Fitting a minibinder to a gag domain protein

The site on this retrotransposon gag domain-containing protein from Tetracentron sinense poses a mixed chemical problem. Leucines, isoleucines and a tryptophan lie among acidic and basic side chains, so a binder has to cover greasy surface while accommodating the charges around it. Our starting point is a 69-residue minibinder with two helices.

Target: MKGADTKIPPKFKCPEHSKYNGKGCPLAHLKLYIGSLSDFIDNEPLLLQLFQRSLTEEALDWYSTIDHTKLKVWRDPAEVFLDHFRFNTTDVANRMDVQRMYKKNTETFKQYAHIWRGVAARVKHLMTETEMVSTFISTLKQPYYGYLLGYYASNFATIVHIGDGIDDEIKTGKLADYEYLHNMFEQQTAANATTKRLANGRRDNGKKEGDI

Starting binder: RRRRRRRRRRRWRNLFRRWKELFEELQDAKKNGGGSSDPTYQELMEELMDVLDEMDEVMEEEAAEEEEQ

Modelled complex:
């Protein structure tokens, strides 16, 4: 073995950065890795050694399975790393991630729904259509939430269509105050409850005025 | 909109090629210049980081477009 000693310079201080475990953005990891090693960027053996040390869990398991005999310079494993984990950033989403999403004011309802469905489709255990609809509706604020409560049995495409229509009504001014419309919806629900209460009572023939 | 997807993949490959070229230039500047404090090295490092940011944007756009399908 040529040179049993490591080629790590005497003043080298190993970075104590968070390791990449296979979740999160692989490009952010490379930025941190390159930035932490700027003084040693021309030392290929060091770059290769420390790159392996920057990985843990799933990422380290993956790295141990690839053929290292073809990785001569650090750019080689960096390329394979990016190709492999490029899709994992979207695949590491979990159900809490999709439950915590919200529509930004800069987004249309349709844009938000598209982004949300993309994240939901990459949750480790795919949601059923029913789970997607109910979870998606739960992330919405007024006025969308109030209008979409009754559509839990629907499909996602229908939800998107209705939400897009709500956006149009807001732009035209027909939904200028969603709290006002929400109060009207609550009044109708209360009216229906009152009607059911009267229906449970004795039916009074005199109240029909016409015997119809 | 398969054309947008193909254009995005082509942009990714071009960005990655640019990144590899910049990385080699960065290594050369480190080896032949005044080290990591050299202005040429610092300019190359900044440009390298900018390319990584552009690649991240492509990744996010690809994820968003795939969900539209």
């Amino acid at each position: 073995m040529k040179g049993a000693d490591t080629k790590i310079p005497p003043k080298f201080k190993c970075p104590e950065h968070s390791k990449y475990n296979g979740k999160g953005c692989p490009l952010a990891h490379l930025k941190l890795y390159i930035g932490s090693l700027s003084d040693f960027i021309d030392n290929e053996p060091l770059l290769l050694q420390l790159f392996q040390r920057s990985l843990t869990e799933e990422a380290l398991d993956w790295y141990s399975t690839i053929d290292h005999t073809k990785l001569k310079v650090w750019r080689d494993p960096a390329e394979v790393f990016l190709d492999h984990f490029r899709f994992n950033t979207t695949d590491v989403a979990n159900r809490m991630d999709v439950q915590r999403m919200y529509k930004k004011n800069t987004e249309t309802f349709k844009q938000y729904a598209h982004i949300w469905r993309g994240v939901a489709a990459r949750v480790k255990h795919l949601m059923t259509e029913t789970e997607m609809v109910s979870t998606f509706i739960s992330t919405l604020k007024q006025p969308y939430y109030g209008y979409l409560l009754g559509y839990y049995a629907s499909n996602f495409a229908t939800i998107v269509h209705i939400g897009d229509g709500i956006d149009d009504e807001i732009k035209t001014g027909k939904l200028a105050d969603y709290e006002y419309l929400h109060n009207m919806f609550e009044q109708q629900t209360a009216a229906n409850a009152t009607t059911k209460r009267l229906a449970n009572g004795r039916r009074d023939n005199g109240k029909k005025e016409g015997d119809i | 909109r398969r054309r947008r997807r193909r254009r995005r993949r082509r942009r990714w490959r071009n960005l990655f090629r640019r990144w590899k070229e910049l990385f080699e230039e960065l290594q050369d500047a480190k080896k032949n210049g005044g080290g990591s404090s050299d202005p040429t090295y610092q300019e190359l490092m900044e440009e390298l980081m900018d390319v990584l940011d552009e690649m991240d944007e492509v990744m996010e756009e690809e994820a968003a477009e795939e969900e539209e399908q």

Every structure here is predicted, and every verdict on binding is computed from those models rather than measured. Each variant is built on the running best and compared with it.

1. Is Y to F at position 41 likely to improve, impair or maintain binding? It likely improves it. The tyrosine, on the binder's second helix, packs against target S38 and I41 and hydrogen bonds to the S38 backbone. Phenylalanine gives up that bond but keeps the packing, suggesting that the ring is the useful part. F41 carries forward.

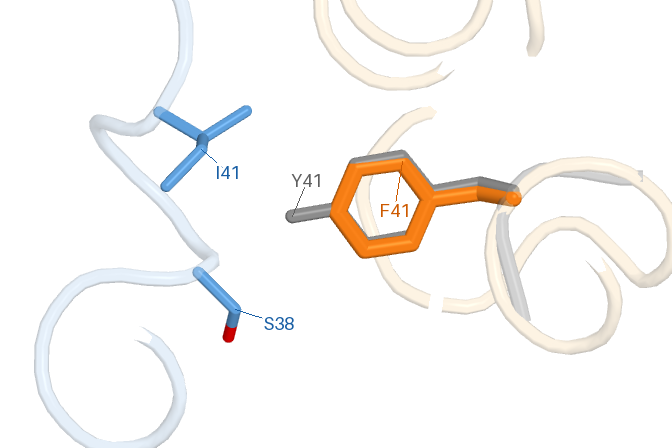
Y to F at position 41 beside target S38 and I41, with the old side chain gray, the new one orange and target residues blue. In every panel, a dashed line is a polar contact in that particular model; the text counts only contacts that most of the models share.

2. Is Q to F at position 27 an upgrade? No, it is a large predicted downgrade. This glutamine on the first helix hydrogen bonds to target E44 and the backbone of target I41. A phenyl ring can make neither bond, which may be why the model no longer places the binder with confidence. Q27 stays.

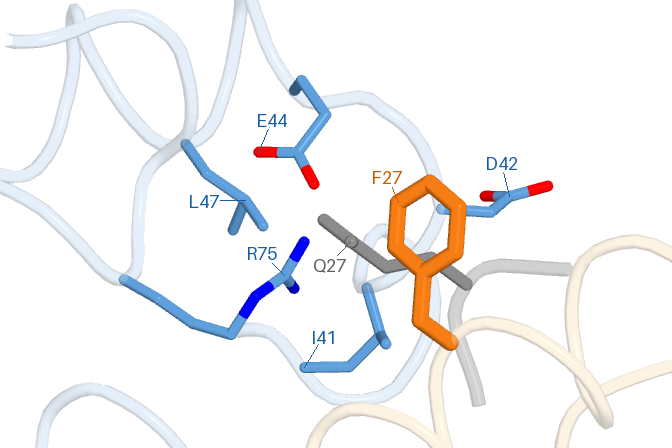
Q to F at position 27, with target I41, D42 and E44.

3. Do L to M at position 52, M to Q at 59 and A to K at 63 impair binding? No, predicted binding improves. Where the leucine touches only target K31, the flexible methionine reaches L27, L30, K31 and I34. Binder Q59 keeps target R86 but lets go of P26 and L27, and binder K63 grazes F87 and T89. Fuller hydrophobic packing is a plausible cause, though no mutation is tested alone. All three carry forward.

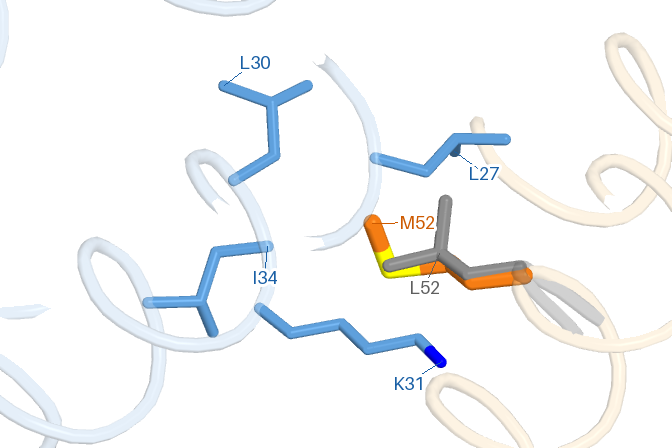
L to M at position 52 among target L27, L30, K31 and I34, with the old binder overlaid on the new pose.

4. How does D to R at position 53 stack up against the running best? It falls behind in the prediction. The aspartate forms a salt bridge with target K31, while arginine finds no lasting partner. Facing a lysine with another positive charge probably accounts for the drop, and D53 stays.

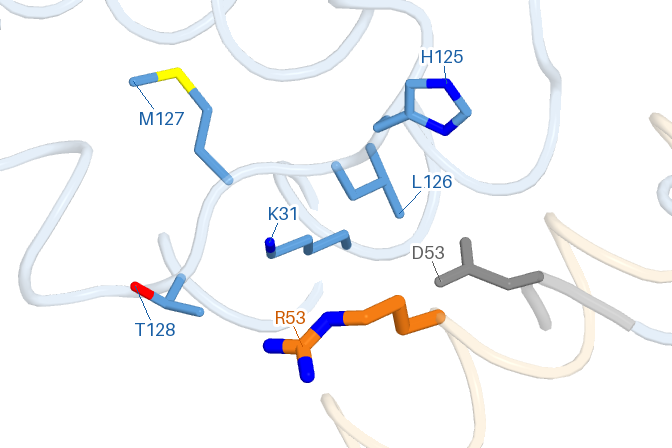
D to R at position 53, with target K31 and the stretch from H125 to T128.

5. Do Q to I at position 27, F to H at 41 and D to L at 53 affect binding? They seem to: predicted binding weakens sharply, and no reliable pose emerges. The variant removes the glutamine's hydrogen bonding group, puts a more polar ring at 41 and takes away the acid paired with target K31. Any of these could contribute, and none is kept.

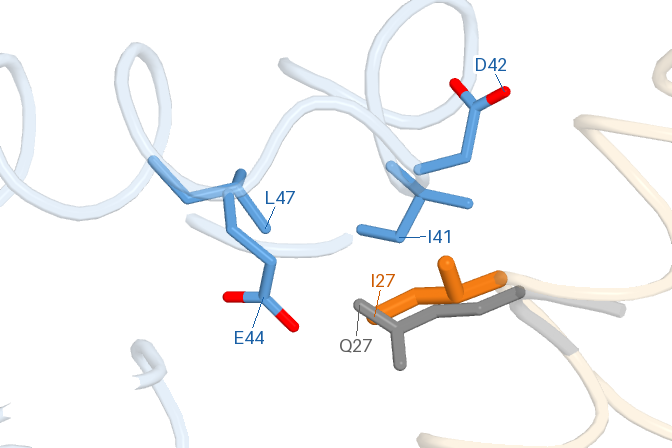
Q to I at position 27 near target I41, D42 and E44, overlaid on the earlier pose.

6. What should we expect from F to M at position 41? It likely impairs binding. Methionine only brushes target S38 and I41, where phenylalanine packs against both. Being greasy is apparently not enough here, and a broad, flat ring seems to fit better. F41 stays.

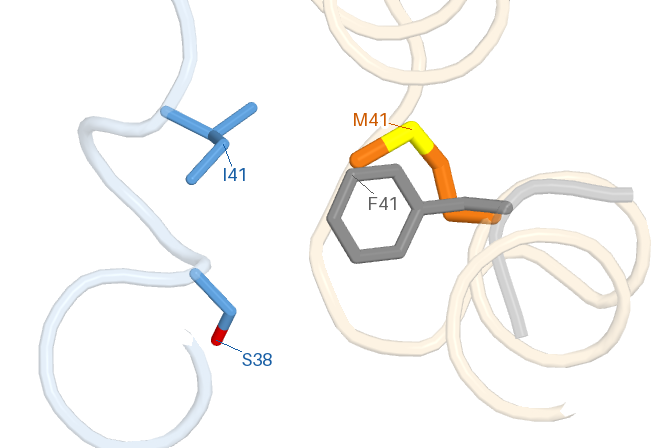
F to M at position 41 beside target S38 and I41.

7. Are Q to N at position 27, Q to F at 59 and E to I at 62 an upgrade? No, they are a steep predicted downgrade, with no dependable pose. Asparagine keeps the amide but may be too short to bridge target I41 and E44. The other two mutations put hydrophobic groups beside target R86 and remove its salt bridge partner, binder E62. The blame cannot be divided, and all are dropped.

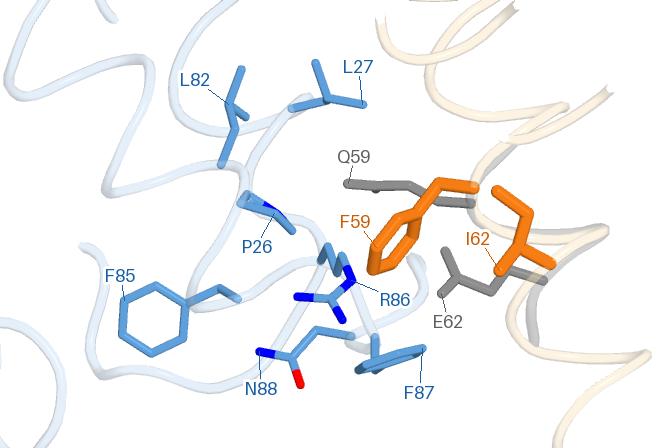
Q to F at 59 and E to I at 62 near target L82, R86 and F87, overlaid on the earlier pose.

8. Do F to Y at position 23, F to Y at 41 and K to V at 63 impair binding? Yes, predicted binding is badly impaired. Binder F23 nestles among target I34, I41, W74 and R75; tyrosine gains a hydrogen bond to E44 but loses I34. Binder Y41 regains its bond to the S38 backbone, and V63 packs on target F87. Y41 has already fared worse than F41, and a hydroxyl in the greasy pocket at 23 may add to the cost. The running best stands.

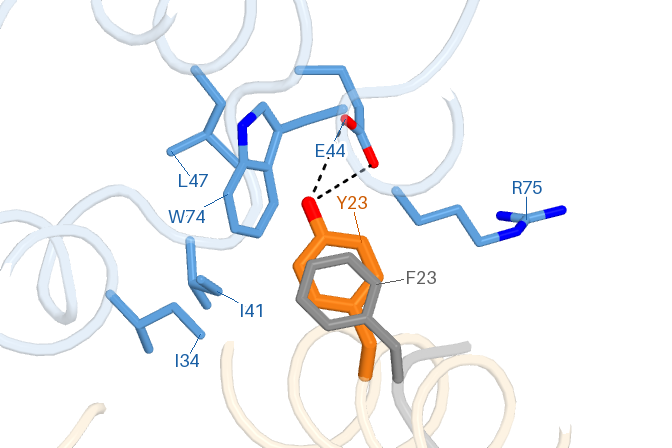
F to Y at position 23 among target I34, I41, E44, W74 and R75.

9. How does a variant with K to R at position 20, F to M at 23 and M to R at 52 compare with the running best? It is predicted to be far behind, and its pose is uncertain. It keeps a positive charge beside target R75, removes the ring at 23 and puts a charge against target L27, L30 and I34. Disturbing two hydrophobic contacts at once is a likely explanation. Nothing is kept.

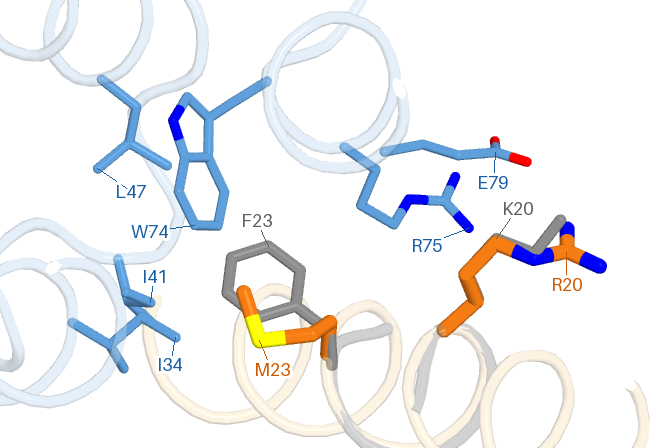
F to M at 23 and K to R at 20 near target I34, W74 and R75, overlaid on the earlier pose.

10. Does K to D at position 20 affect binding? It seems to: predicted binding improves. The lysine lies against target R75, positive beside positive, whereas aspartate keeps the contact and adds a salt bridge. Contacts shift elsewhere too, with binder Q59 now hydrogen bonding to the backbone of target L82. Matching the arginine's charge is the simplest explanation, and D20 carries forward.

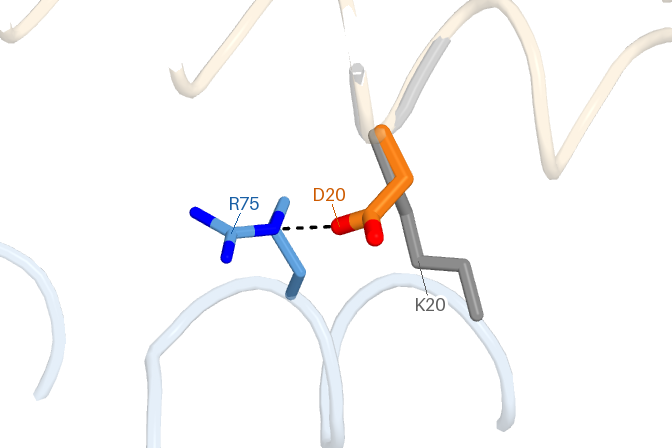
K to D at position 20 beside target R75, with the old binder overlaid on the new pose.

11. Will E to N at position 24 improve, impair or maintain binding? It likely maintains it. A salt bridge to target R75 becomes a hydrogen bond, perhaps a harmless trade because binder D20 already offers that arginine an acid. The running best keeps E24.

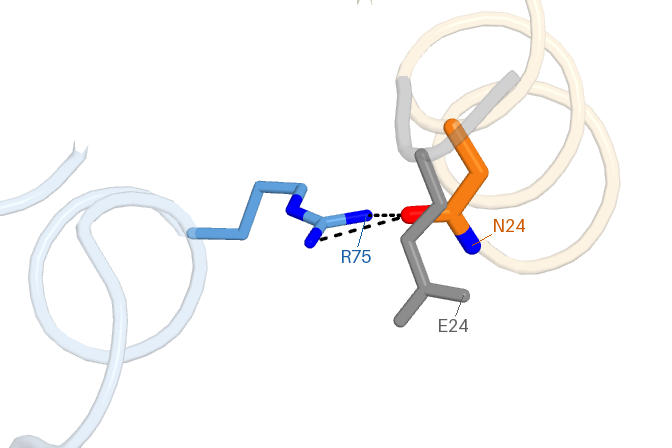
E to N at position 24 beside target R75.

12. Are W to Y at position 19, K to R at 30 and E to I at 60 an upgrade? Yes, a predicted upgrade. The tryptophan packs on target W74 and R75, while tyrosine hydrogen bonds to W74 and packs on I34. Binder R30 repeats the lysine's contacts with target D39, I41 and D42. Binder I60 trades a salt bridge with target K124 for packing on T89 and R122, and binder D56 gains a salt bridge to R122. The three share the credit and carry forward together.

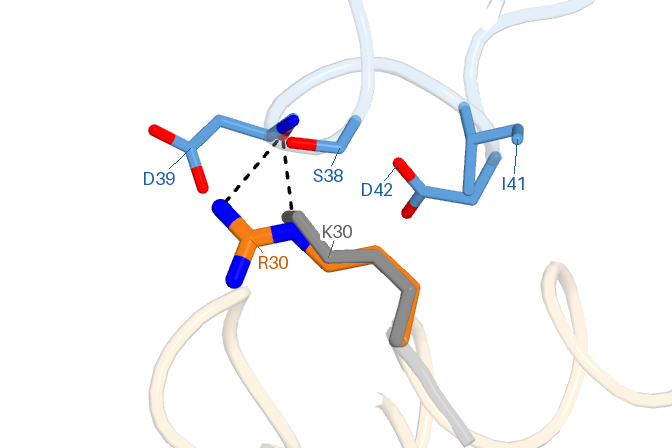
K to R at position 30 beside target D39, I41 and D42, with the old binder overlaid on the new pose.

13. Do Y to H at position 19, L to V at 48 and E to K at 66 impair binding? No, predicted binding is left intact. Histidine only skims target I34 and W74, valine loses I34, and lysine packs on target F87 as glutamate does. Binder M49 picks up I34, which may compensate, but the contacts do not fully explain the tie. The running best is unchanged.

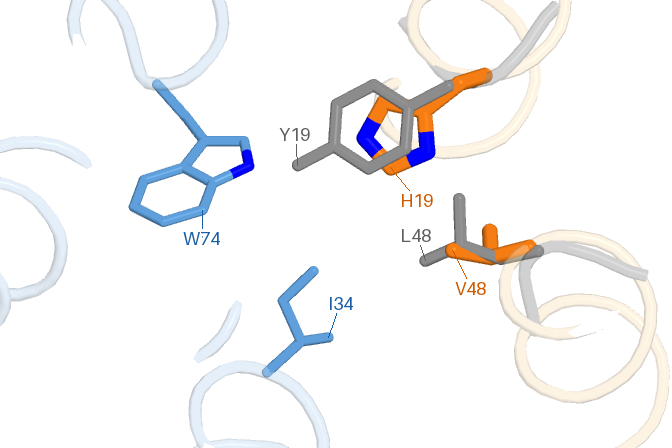
Y to H at 19 and L to V at 48 near target I34 and W74, with the old binder overlaid on the new pose.

14. Where does R to I at position 8 stand against the running best? Roughly level, by prediction. Neither side chain holds a contact with the target, and the loss of the salt bridge between binder D56 and target R122 carries no evident cost. R8 stays.

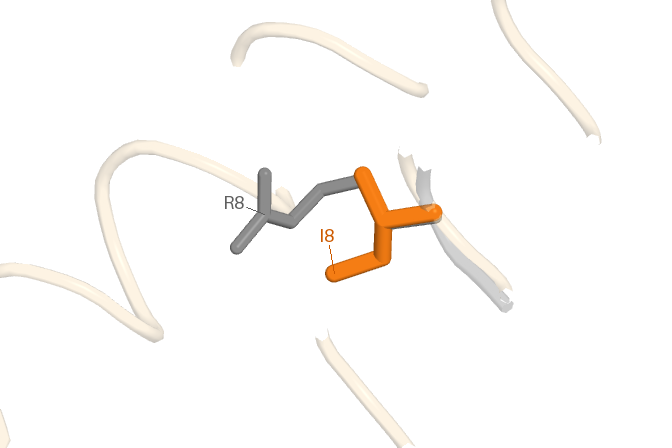
R to I at position 8, with no target residue close enough to draw.

15. Do W to F at position 12, K to Y at 31 and M to G at 52 affect binding? They seem to: predicted binding weakens greatly, and the model cannot settle on a pose. Binder W12 rests on target L82 and binder K31 on target D42. Glycine at 52 removes the side chain covering target L27, L30, K31 and I34 and may loosen the helix, making it a strong but unproven suspect. All three are dropped.

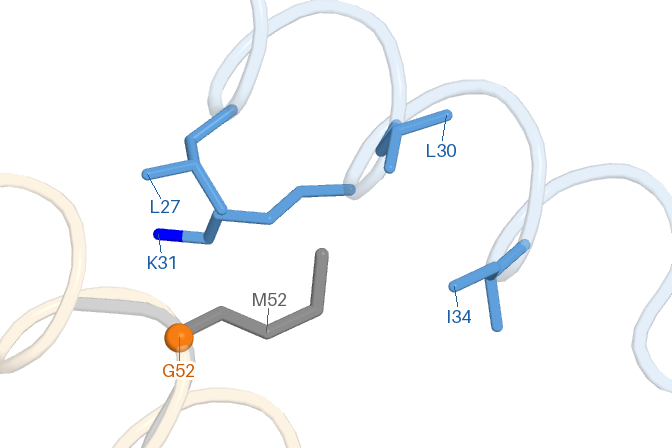
M to G at position 52 among target L27, L30, K31 and I34, overlaid on the earlier pose.

16. What is the likely effect of F to Y at position 23, S to D at 36 and D to K at 53? They likely impair binding severely. The binder adopts a different pose, with Y23 against target G173, L175 and A176. Binder position 36 loses its hydrogen bond to target D39, and 53 its salt bridge to target K31. Both would face like charges in the original pose, which may help drive the move. None is kept.

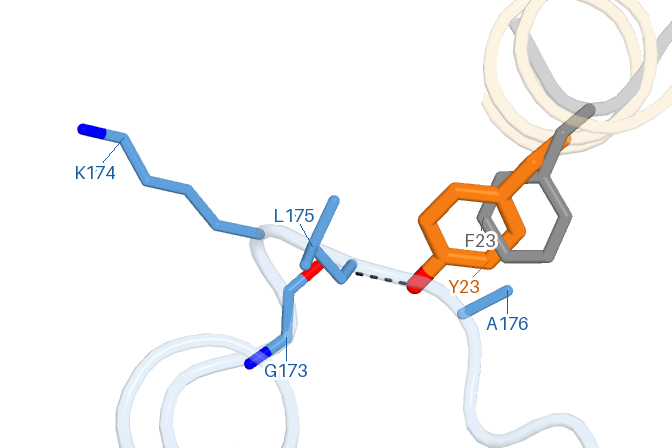
F to Y at position 23 near target G173, L175 and A176, with the old binder overlaid on the new pose.

17. Are R to I at position 13, K to H at 31 and I to T at 60 an upgrade? No, the prediction is more of a sidegrade. Position 13 stays clear of the target, while binder H31 loosens contact with target D42 and binder T60 with T89 and R122. These contacts appear forgiving, and the running best stands.

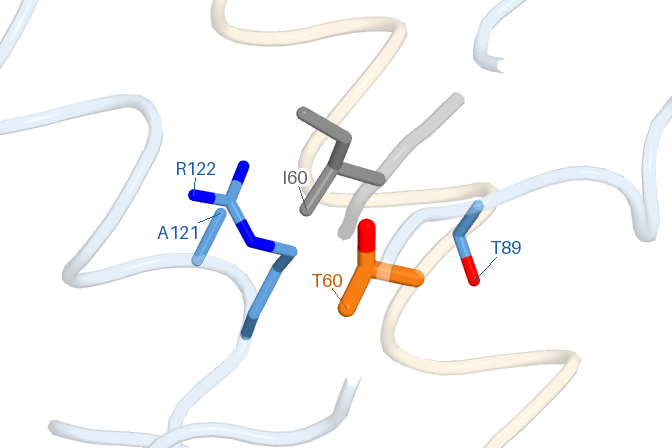
I to T at position 60 beside target T89, A121 and R122.

18. Does A to S at position 64 impair binding? No, predicted binding is about the same. Alanine just grazes target L126 and serine makes no lasting contact, so there seems little to lose. A64 stays.

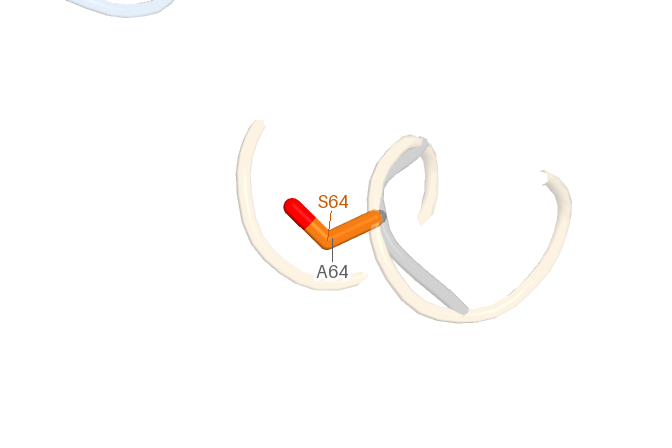
A to S at position 64, with the old binder overlaid on the new pose and no target residue close enough to draw.

The overall best is variant 12, which carries Y19, D20, R30, F41, M52, Q59, I60 and K63. It is predicted to bind far better than the start, with a confidently modelled interface.

Final binder: RRRRRRRRRRRWRNLFRRYDELFEELQDARKNGGGSSDPTFQELMEELMDVMDEMDEVQIEEKAEEEEQ

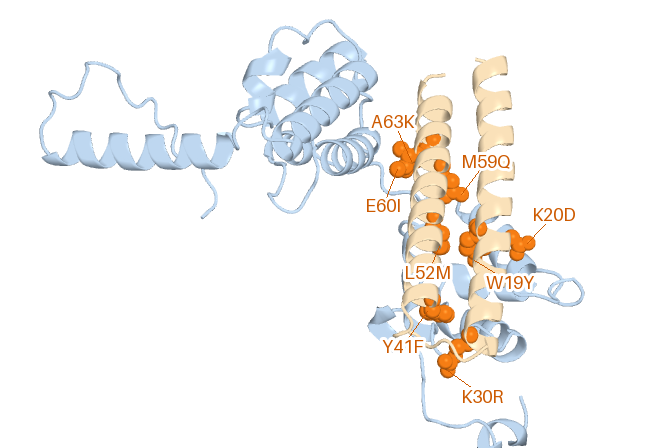
The final complex, with the target pale blue, the binder pale orange and the mutated side chains as orange spheres.

For this target, the predictions favor a hydrophobic center ringed by matched polar groups. Plain phenyl rings suit binder positions 23 and 41, around target I41, and methionine at 52 covers target L27, L30 and I34, although the evidence for 23 and 52 comes only from combined mutations. Glutamine at 27 supplies hydrogen bonds to target E44 and the I41 backbone, and acids at 20 and 53 answer target R75 and K31. Binder positions 8, 13, 24 and 64 tolerate the changes tried. The predictions argue against replacing Q27, adding hydroxyls to the two phenyl rings, putting glycine or a charge at 52, and facing the target's R75 or K31 with another positive side chain.